Designing a minibinder against THEM6

The target is Protein THEM6 from Pteriomorphia, and the sequence used here may be one domain of it.

Target sequence: MLTKSTSLFEESIFYGICFTTDLDFMIHMNNARYLRDCDFARFKFWIESKAWQMGQKLGAKMSNAGNNIRYRRSLQLFDIYKIKTKLVYWDDRSFYLEQQFIRTRDDFVCAVNIVKQTMVGCSPALLIEKLSGEQSEPVLTEELKCLLQSWQLSSERLRQSS

The site is mostly helical, with some loop and strand residues, and mixes hydrophobic side chains with charged ones. The binder is an 80-residue helical miniprotein.

Starting design: HYSPEELEEAAEILRMEVAAFRRDSQYIADLAREAGVPLPGYDEDYDAMSDEEVLERMKAEEGFDPIPEEVVEEYLKKNQ

Folding the sequences together gives this model.
């Protein structure tokens, strides 16, 4: 692998502040907002890594094919947080990113999302080769392996029933 | 119903959220433009939009809290 680090294999940081106008009982971040913020953070990651631009050049498109988000502690009104986005795995069709919501005042990881983004038009390996000039091999952690197996089992069940 | 103080606080929070949405949207638009990446919905000058235009864009997005009508009214009535 080239010692020149590509931005595809570097973490991307997206900052945010928690707001809500529901003052009755919800002074914490809306769960749907986490996923929207994840979309922005992923967009930043793909553009900064040049992967989006390369995908366009190759005629490829990506779509969000799944999220697995875990909420560990609620972000509260006015909390400042950062979203760290990192490429953690890829297979013959999809990239897998990990996105951590980190509360800046104490660096606590308040939420973690694992995202599957499926490519059409080229393989992840081809895109990586075009960006870096080398073929990297991903590391499949036991945690991610279990998640991917869970998704596969769910897909098989849904195909057998409707 | 909200008390007058609660309504003013909610409107101020809404002003902050609208400002953050404008900043983030403008950042994404600038990033896409600089990279030469056509991204529908992010090819505008969000800094040039009125606060009302930005609020309408924000209200159309999924993932934002529903905004009570009385909070919107309070937000709009101040001279900004």
């Amino acid at each position: 692998m080239l010692t020149k680090s590509t931005s595809l294999f570097e973490e991307s940081i997206f900052y945010g502040i928690c707001f809500t106008t529901d003052l009755d009982f919800m002074i914490h971040m809306n769960n749907a907002r986490y996923l929207r913020d994840c979309d922005f953070a992923r967009f930043k990651f793909w553009i900064e890594s040049k992967a989006w631009q390369m995908g366009q050049k190759l005629g490829a498109k990506m779509s969000n094919a799944g999220n697995n988000i875990r909420y560990r502690r609620s972000l509260q009104l006015f909390d400042i947080y950062k979203i760290k986005t990192k490429l953690v795995y890829w297979d013959d069709r999809s990239f897998y990113l990990e996105q951590q919501f980190i509360r800046t005042r104490d660096d606590f990881v308040c939420a973690v999302n694992i995202v599957k983004q499926t490519m059409v038009g080229c393989s992840p390996a081809l895109l990586i080769e075009k960006l870096s000039g080398e073929q990297s091999e991903p590391v499949l952690t036991e945690e991610l392996k279990c998640l991917l197996q869970s998704w596969q089992l769910s897909s098989e069940r849904l195909r057998q029933s409707s | 119903h909200y008390s007058p103080e609660e309504l003013e606080e909610a409107a101020e929070i809404l002003r902050m959220e609208v400002a953050a949405f404008r900043r983030d949207s403008q950042y994404i638009a600038d990033l896409a433009r600089e990279a030469g990446v056509p991204l529908p919905g992010y090819d505008e000058d969000y800094d040039a939009m009125s606060d009302e235009e930005v609020l309408e864009r924000m209200k159309a997005e999924e993932g934002f809290d529903p905004i009570p009508e009385e909070v919107v009214e309070e937000y709009l009535k101040k001279n900004q």

All structures and binding effects here come from computer modelling, and none is measured. Each variant is made from the running best. Target residues are always called so, and all others belong to the binder.

Problem: What does E6Q+L31Y, both in the first helix, do to the starting design?

Solution: Predicted binding is greatly reduced. Beforehand, E6 only grazes target L23, while L31 rests against target K44 and I47. The variant cannot be placed reliably on the target. Tyrosine may be too bulky for the leucine's space, but either change could be responsible, and neither is kept.

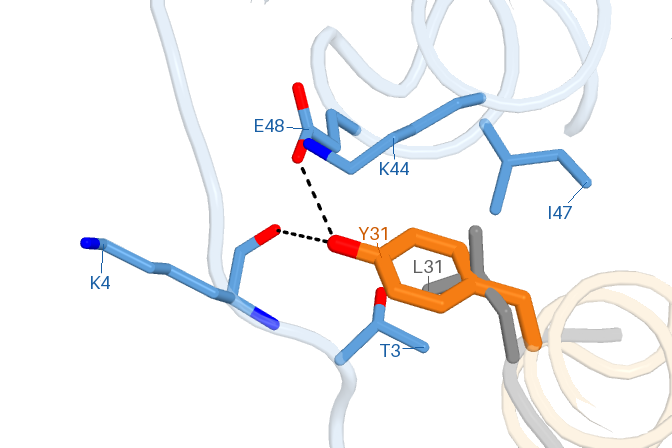
L31Y near target K44, I47 and E48, with the old side chain gray, the new one orange and target residues blue. Here and below, any dashes link polar atoms that lie close in one sampled model; the text counts only contacts that most of the models share.

Problem: How does the loop change I67H fare?

Solution: It is strongly disfavored by the calculation and is dropped. I67 only brushes target T21, yet histidine leaves no dependable binding arrangement. The loop may need a hydrophobic side chain here, though so light a contact does not explain so large a loss.

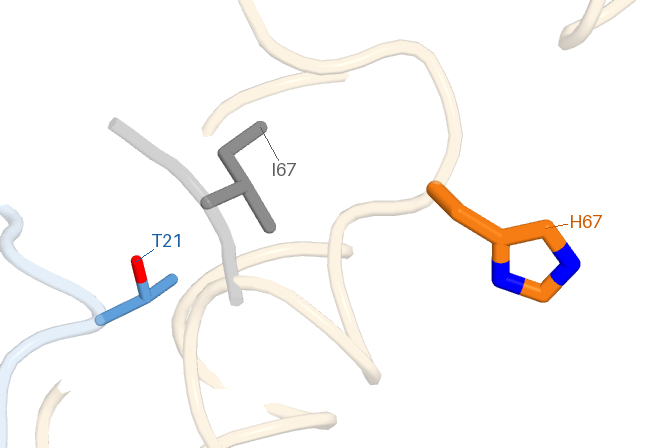
I67H beside target T21, with the variant overlaid on the earlier design's pose.

Problem: What follows from E17D+Y27F in the first helix?

Solution: Predicted binding is essentially unchanged, so the starting design stays. The shorter D17 retains both the contact with target F19 and the salt bridge to target R33. F27, lacking the hydroxyl, still lies against target K44 and also meets target F14.

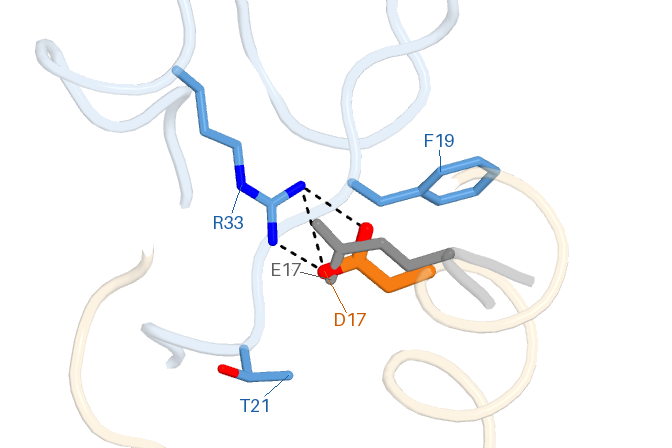
E17D among target F19, T21 and R33.

Problem: Does E62M, in the second helix, make a difference?

Solution: Predicted affinity stays about level, and the change is not adopted. A glancing contact with target R36 becomes one with target A32. Elsewhere, gains and losses seem to balance, as when A10 trades target L23 for target F25.

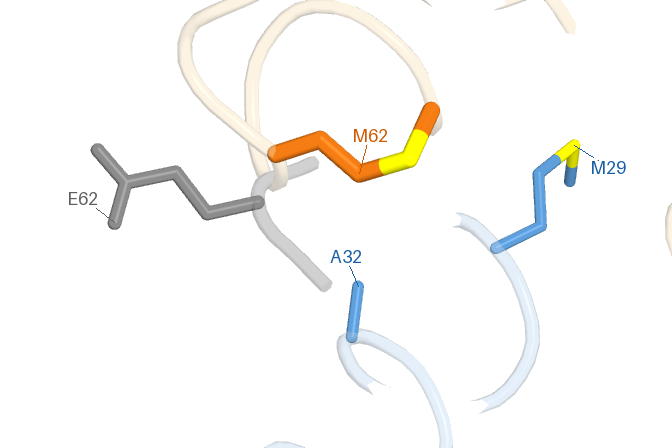
E62M near target M29 and A32.

Problem: What about E62I+G63K, where the second helix runs into a loop?

Solution: Predicted affinity decreases, and the pair is discarded. I62 has no consistent partner, and K63 retains only target A32 from glycine's faint contacts with target N30, A32 and R33. Neighboring F64 comes away from target R33 and R36. Losing glycine's flexibility may reshape the loop, but the two effects cannot be separated.

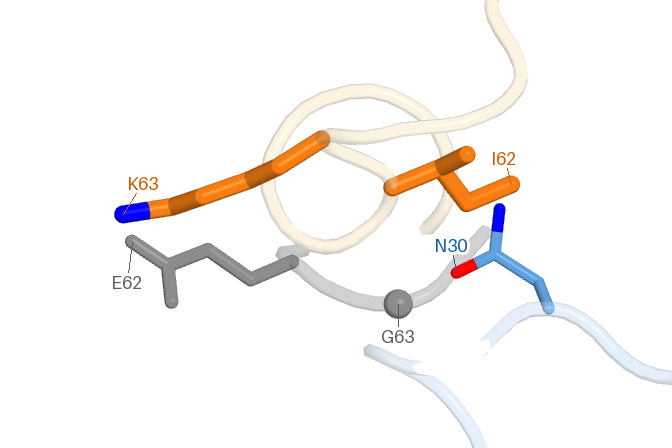
E62I+G63K near target N30, with the old binder overlaid on the new pose.

Problem: How does the design respond to L14M in the first helix?

Solution: The calculation disfavors it, so L14 remains. Both side chains sit against target T21, leaving no local explanation. Farther off, F64 again loses target R33 and R36, which may outweigh new contacts such as F21 with target F40.

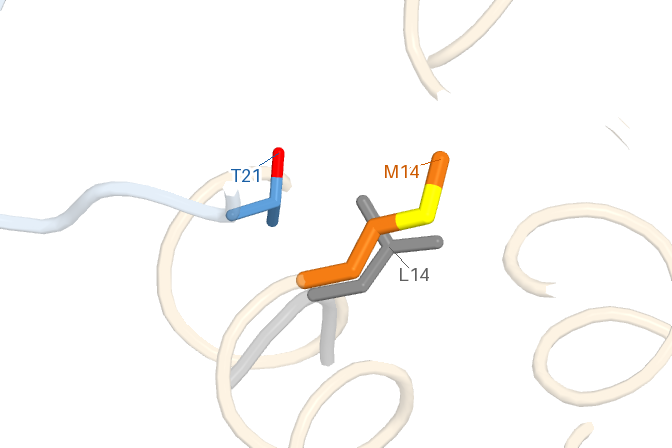
L14M beside target T21.

Problem: What is the effect of F21Y+D24N, both in the first helix?

Solution: Predicted binding is improved, making this the running best. Y21 keeps the contact with target R36 and adds target F40. N24 settles against target F14 and F40, which aspartate only skimmed, and E17 gains a salt bridge to target R36. A neutral amide plausibly suits these aromatic rings better than a negative charge, though the credit belongs to the pair.

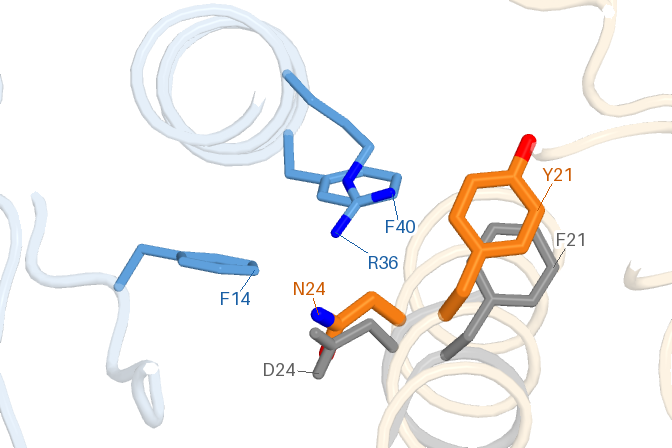
F21Y+D24N with target F14, R36 and F40.

Problem: What happens with I13L+I28E along the same helix?

Solution: Predicted affinity decreases sharply, and both isoleucines stay. I13 lies against target F19 and L77, and I28 against target F40, F43 and K44, whereas the variant has no trustworthy placement. Burying a charge beside phenylalanines is a likely cost, although leucine's different branching could also matter.

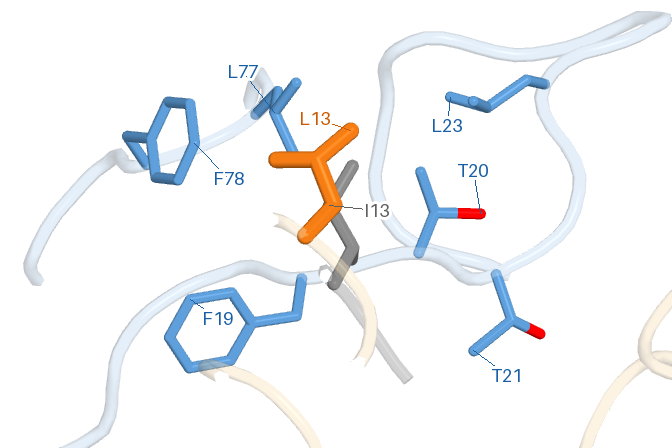
I13L among target F19, T21, L77 and F78.

Problem: How do the first-helix changes A20S+A32G turn out?

Solution: Predicted binding is reduced, so neither carries forward. Position 20 still meets target F19 and position 32 still grazes target I47, but Y2 loses target D24 and P38 loses target W52 and Q56. Serine and glycine both favor helices less than alanine does, so a less stable helix is one possible cause.

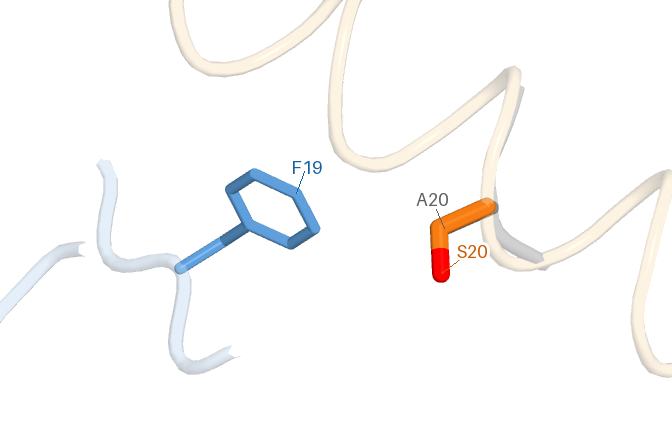
A20S beside target F19.

Problem: What does the first-helix change Y27F do on its own?

Solution: It is disfavored by the calculation and set aside. Either ring contacts target K44, but E17 loses its packing against target R33 and its salt bridge to target R36, which pairs with E61 instead. The earlier E17D+Y27F variant was neutral, so the hydroxyl's value may depend on the surrounding sequence.

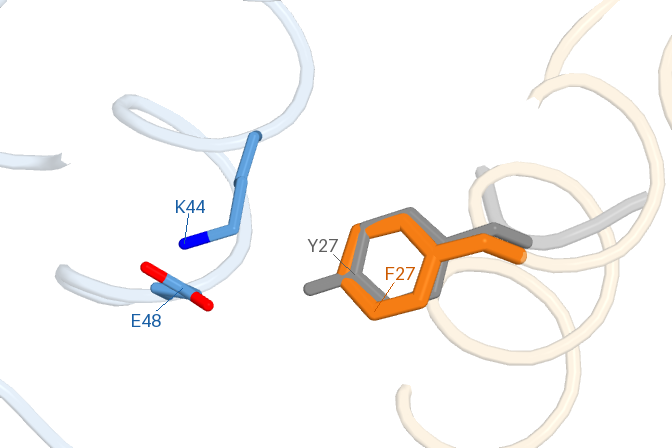
Y27F near target K44 and E48.

Problem: Where does E61H, in the second helix, leave the design?

Solution: Predicted affinity increases, and H61 joins the running best. Glutamate scarcely reached target R36, whereas histidine lies against target R36 and F40 and hydrogen-bonds to target D39. A largely neutral ring that can both stack and donate a hydrogen bond seems well matched to this mixed patch. D65 also gains a salt bridge to target R33.

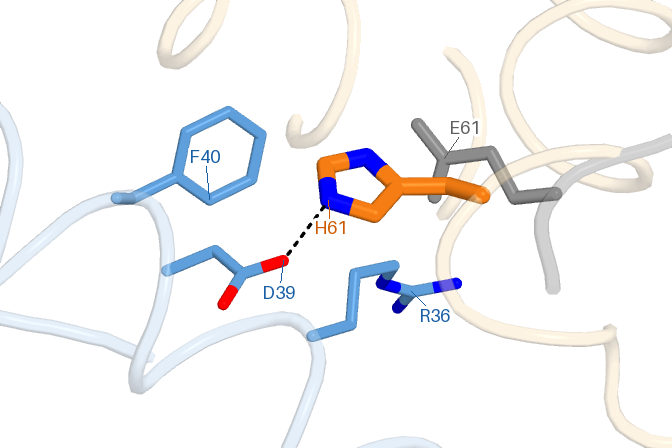
E61H with target R36, D39 and F40.

Problem: What comes of M16T+E62W, in the first and second helices respectively?

Solution: Predicted binding is severely reduced, and the pair is rejected. M16 had covered target F19 and F78, and E62 had rested on target R36, but the variant yields no credible complex. Threonine may be too short to reach the aromatic rings, tryptophan may be too large for its space, or both.

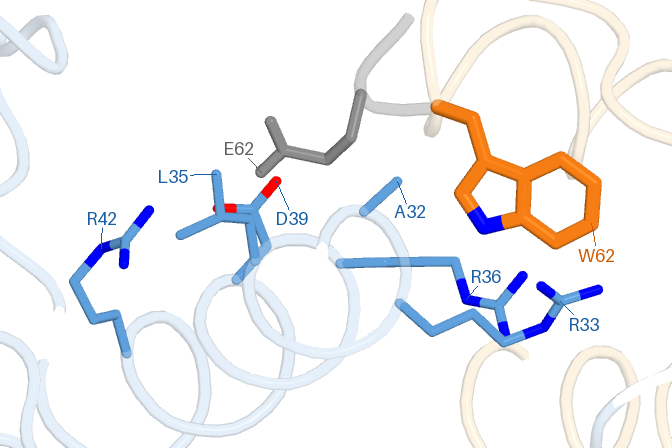
E62W near target A32, R33, R36 and D39, with the variant overlaid on the earlier design's pose.

Problem: How does Y27H+L39E, in the first helix and the following loop, compare?

Solution: Predicted affinity decreases, leaving the running best as it is. Y27 contacted target F14 and K44, while H27 only brushes the latter. L39 contacted target F43 and W52, while E39 keeps just the tryptophan. Each change gives up packing, which suggests that these more polar residues suit the aromatic surface poorly.

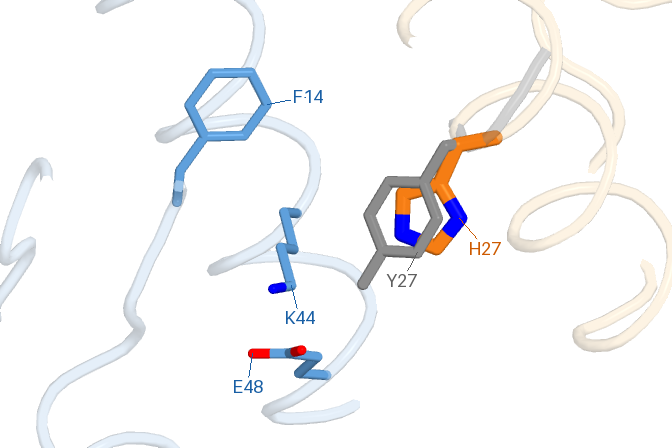
Y27H near target F14, K44 and E48.

Problem: What does P38E+E62M, in that loop and the second helix, bring?

Solution: The calculation favors it, and both changes carry forward. P38 lightly touched target W52 and Q56, whereas E38 makes a backbone hydrogen bond to target Q56, as G36 now does too. M62 spreads across target A32, R33 and R36 and removes a negative charge close to target D39. Since E62M alone was neutral earlier, the gain may come from P38E, from methionine's altered surroundings, or from both.

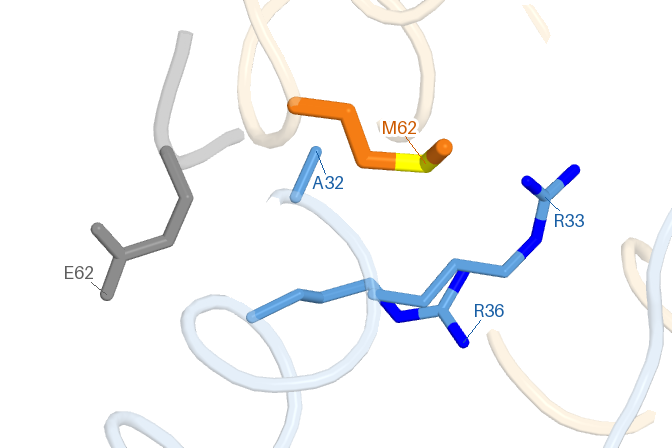
E62M with target A32, R33 and R36, the old binder overlaid on the new pose.

Problem: What results from L7I+P66A, in the first helix and the loop after the second?

Solution: Predicted binding is improved, and this becomes the running best. Position 7 has no lasting target contact with either side chain, and position 66 goes from none to grazing target F25. Elsewhere, Y2 and A10 gain target F25 and E9 gains target T21, while some contacts lapse, including L14 with target T21. The effect appears indirect, perhaps because replacing proline lets the loop resettle, but neither change is tested alone.

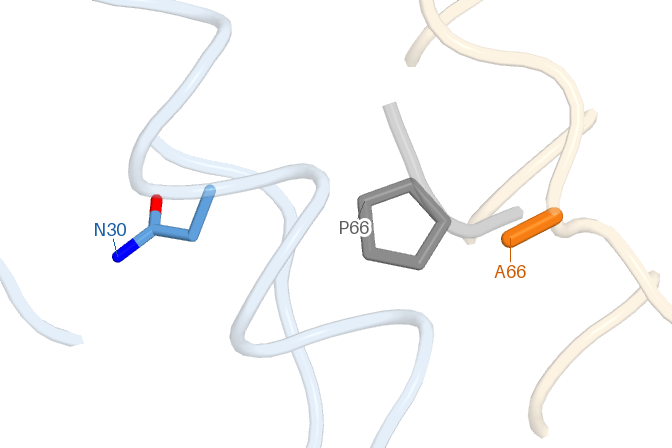
P66A near target N30.

The overall best design carries L7I+F21Y+D24N+P38E+E61H+E62M+P66A. Its predicted binding is greatly improved over the start, and its interface is modelled with confidence.

Final design: HYSPEEIEEAAEILRMEVAAYRRNSQYIADLAREAGVELPGYDEDYDAMSDEEVLERMKAHMGFDAIPEEVVEEYLKKNQ

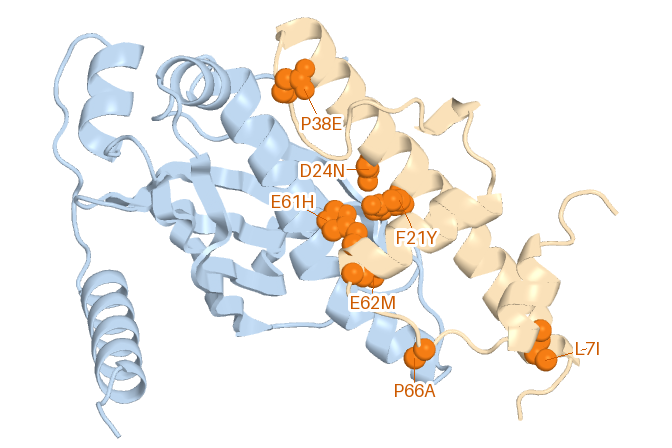
The final complex, with the target pale blue, the binder pale orange and side chains that differ from the start as orange spheres.

Against this target, the predictions favor a long, mostly hydrophobic face. I13 and M16 cover target F19, L77 and F78, while I28, L31, L39 and Y42 cover the patch around target F40, F43, I47 and W52. Aromatic and aliphatic groups, including Y2, A10, F64 and I67, gather around target F25.

Between these patches, the predictions favor an acid at position 17 for target R33 and R36, and polar rings at 21 and 61 for target R36 and F40, with H61 also bonding to target D39. The preferred design also has a neutral amide at 24, tyrosine at 27, a flexible nonpolar chain at 62 and backbone hydrogen bonds to target Q56.

The calculation disfavors L14M, Y27F and I67H as single changes. On evidence from pairs only, it also argues against acids at 28 or 39, threonine at 16, tyrosine at 31, isoleucine or tryptophan at 62, and helix-weakening replacements for A20 and A32.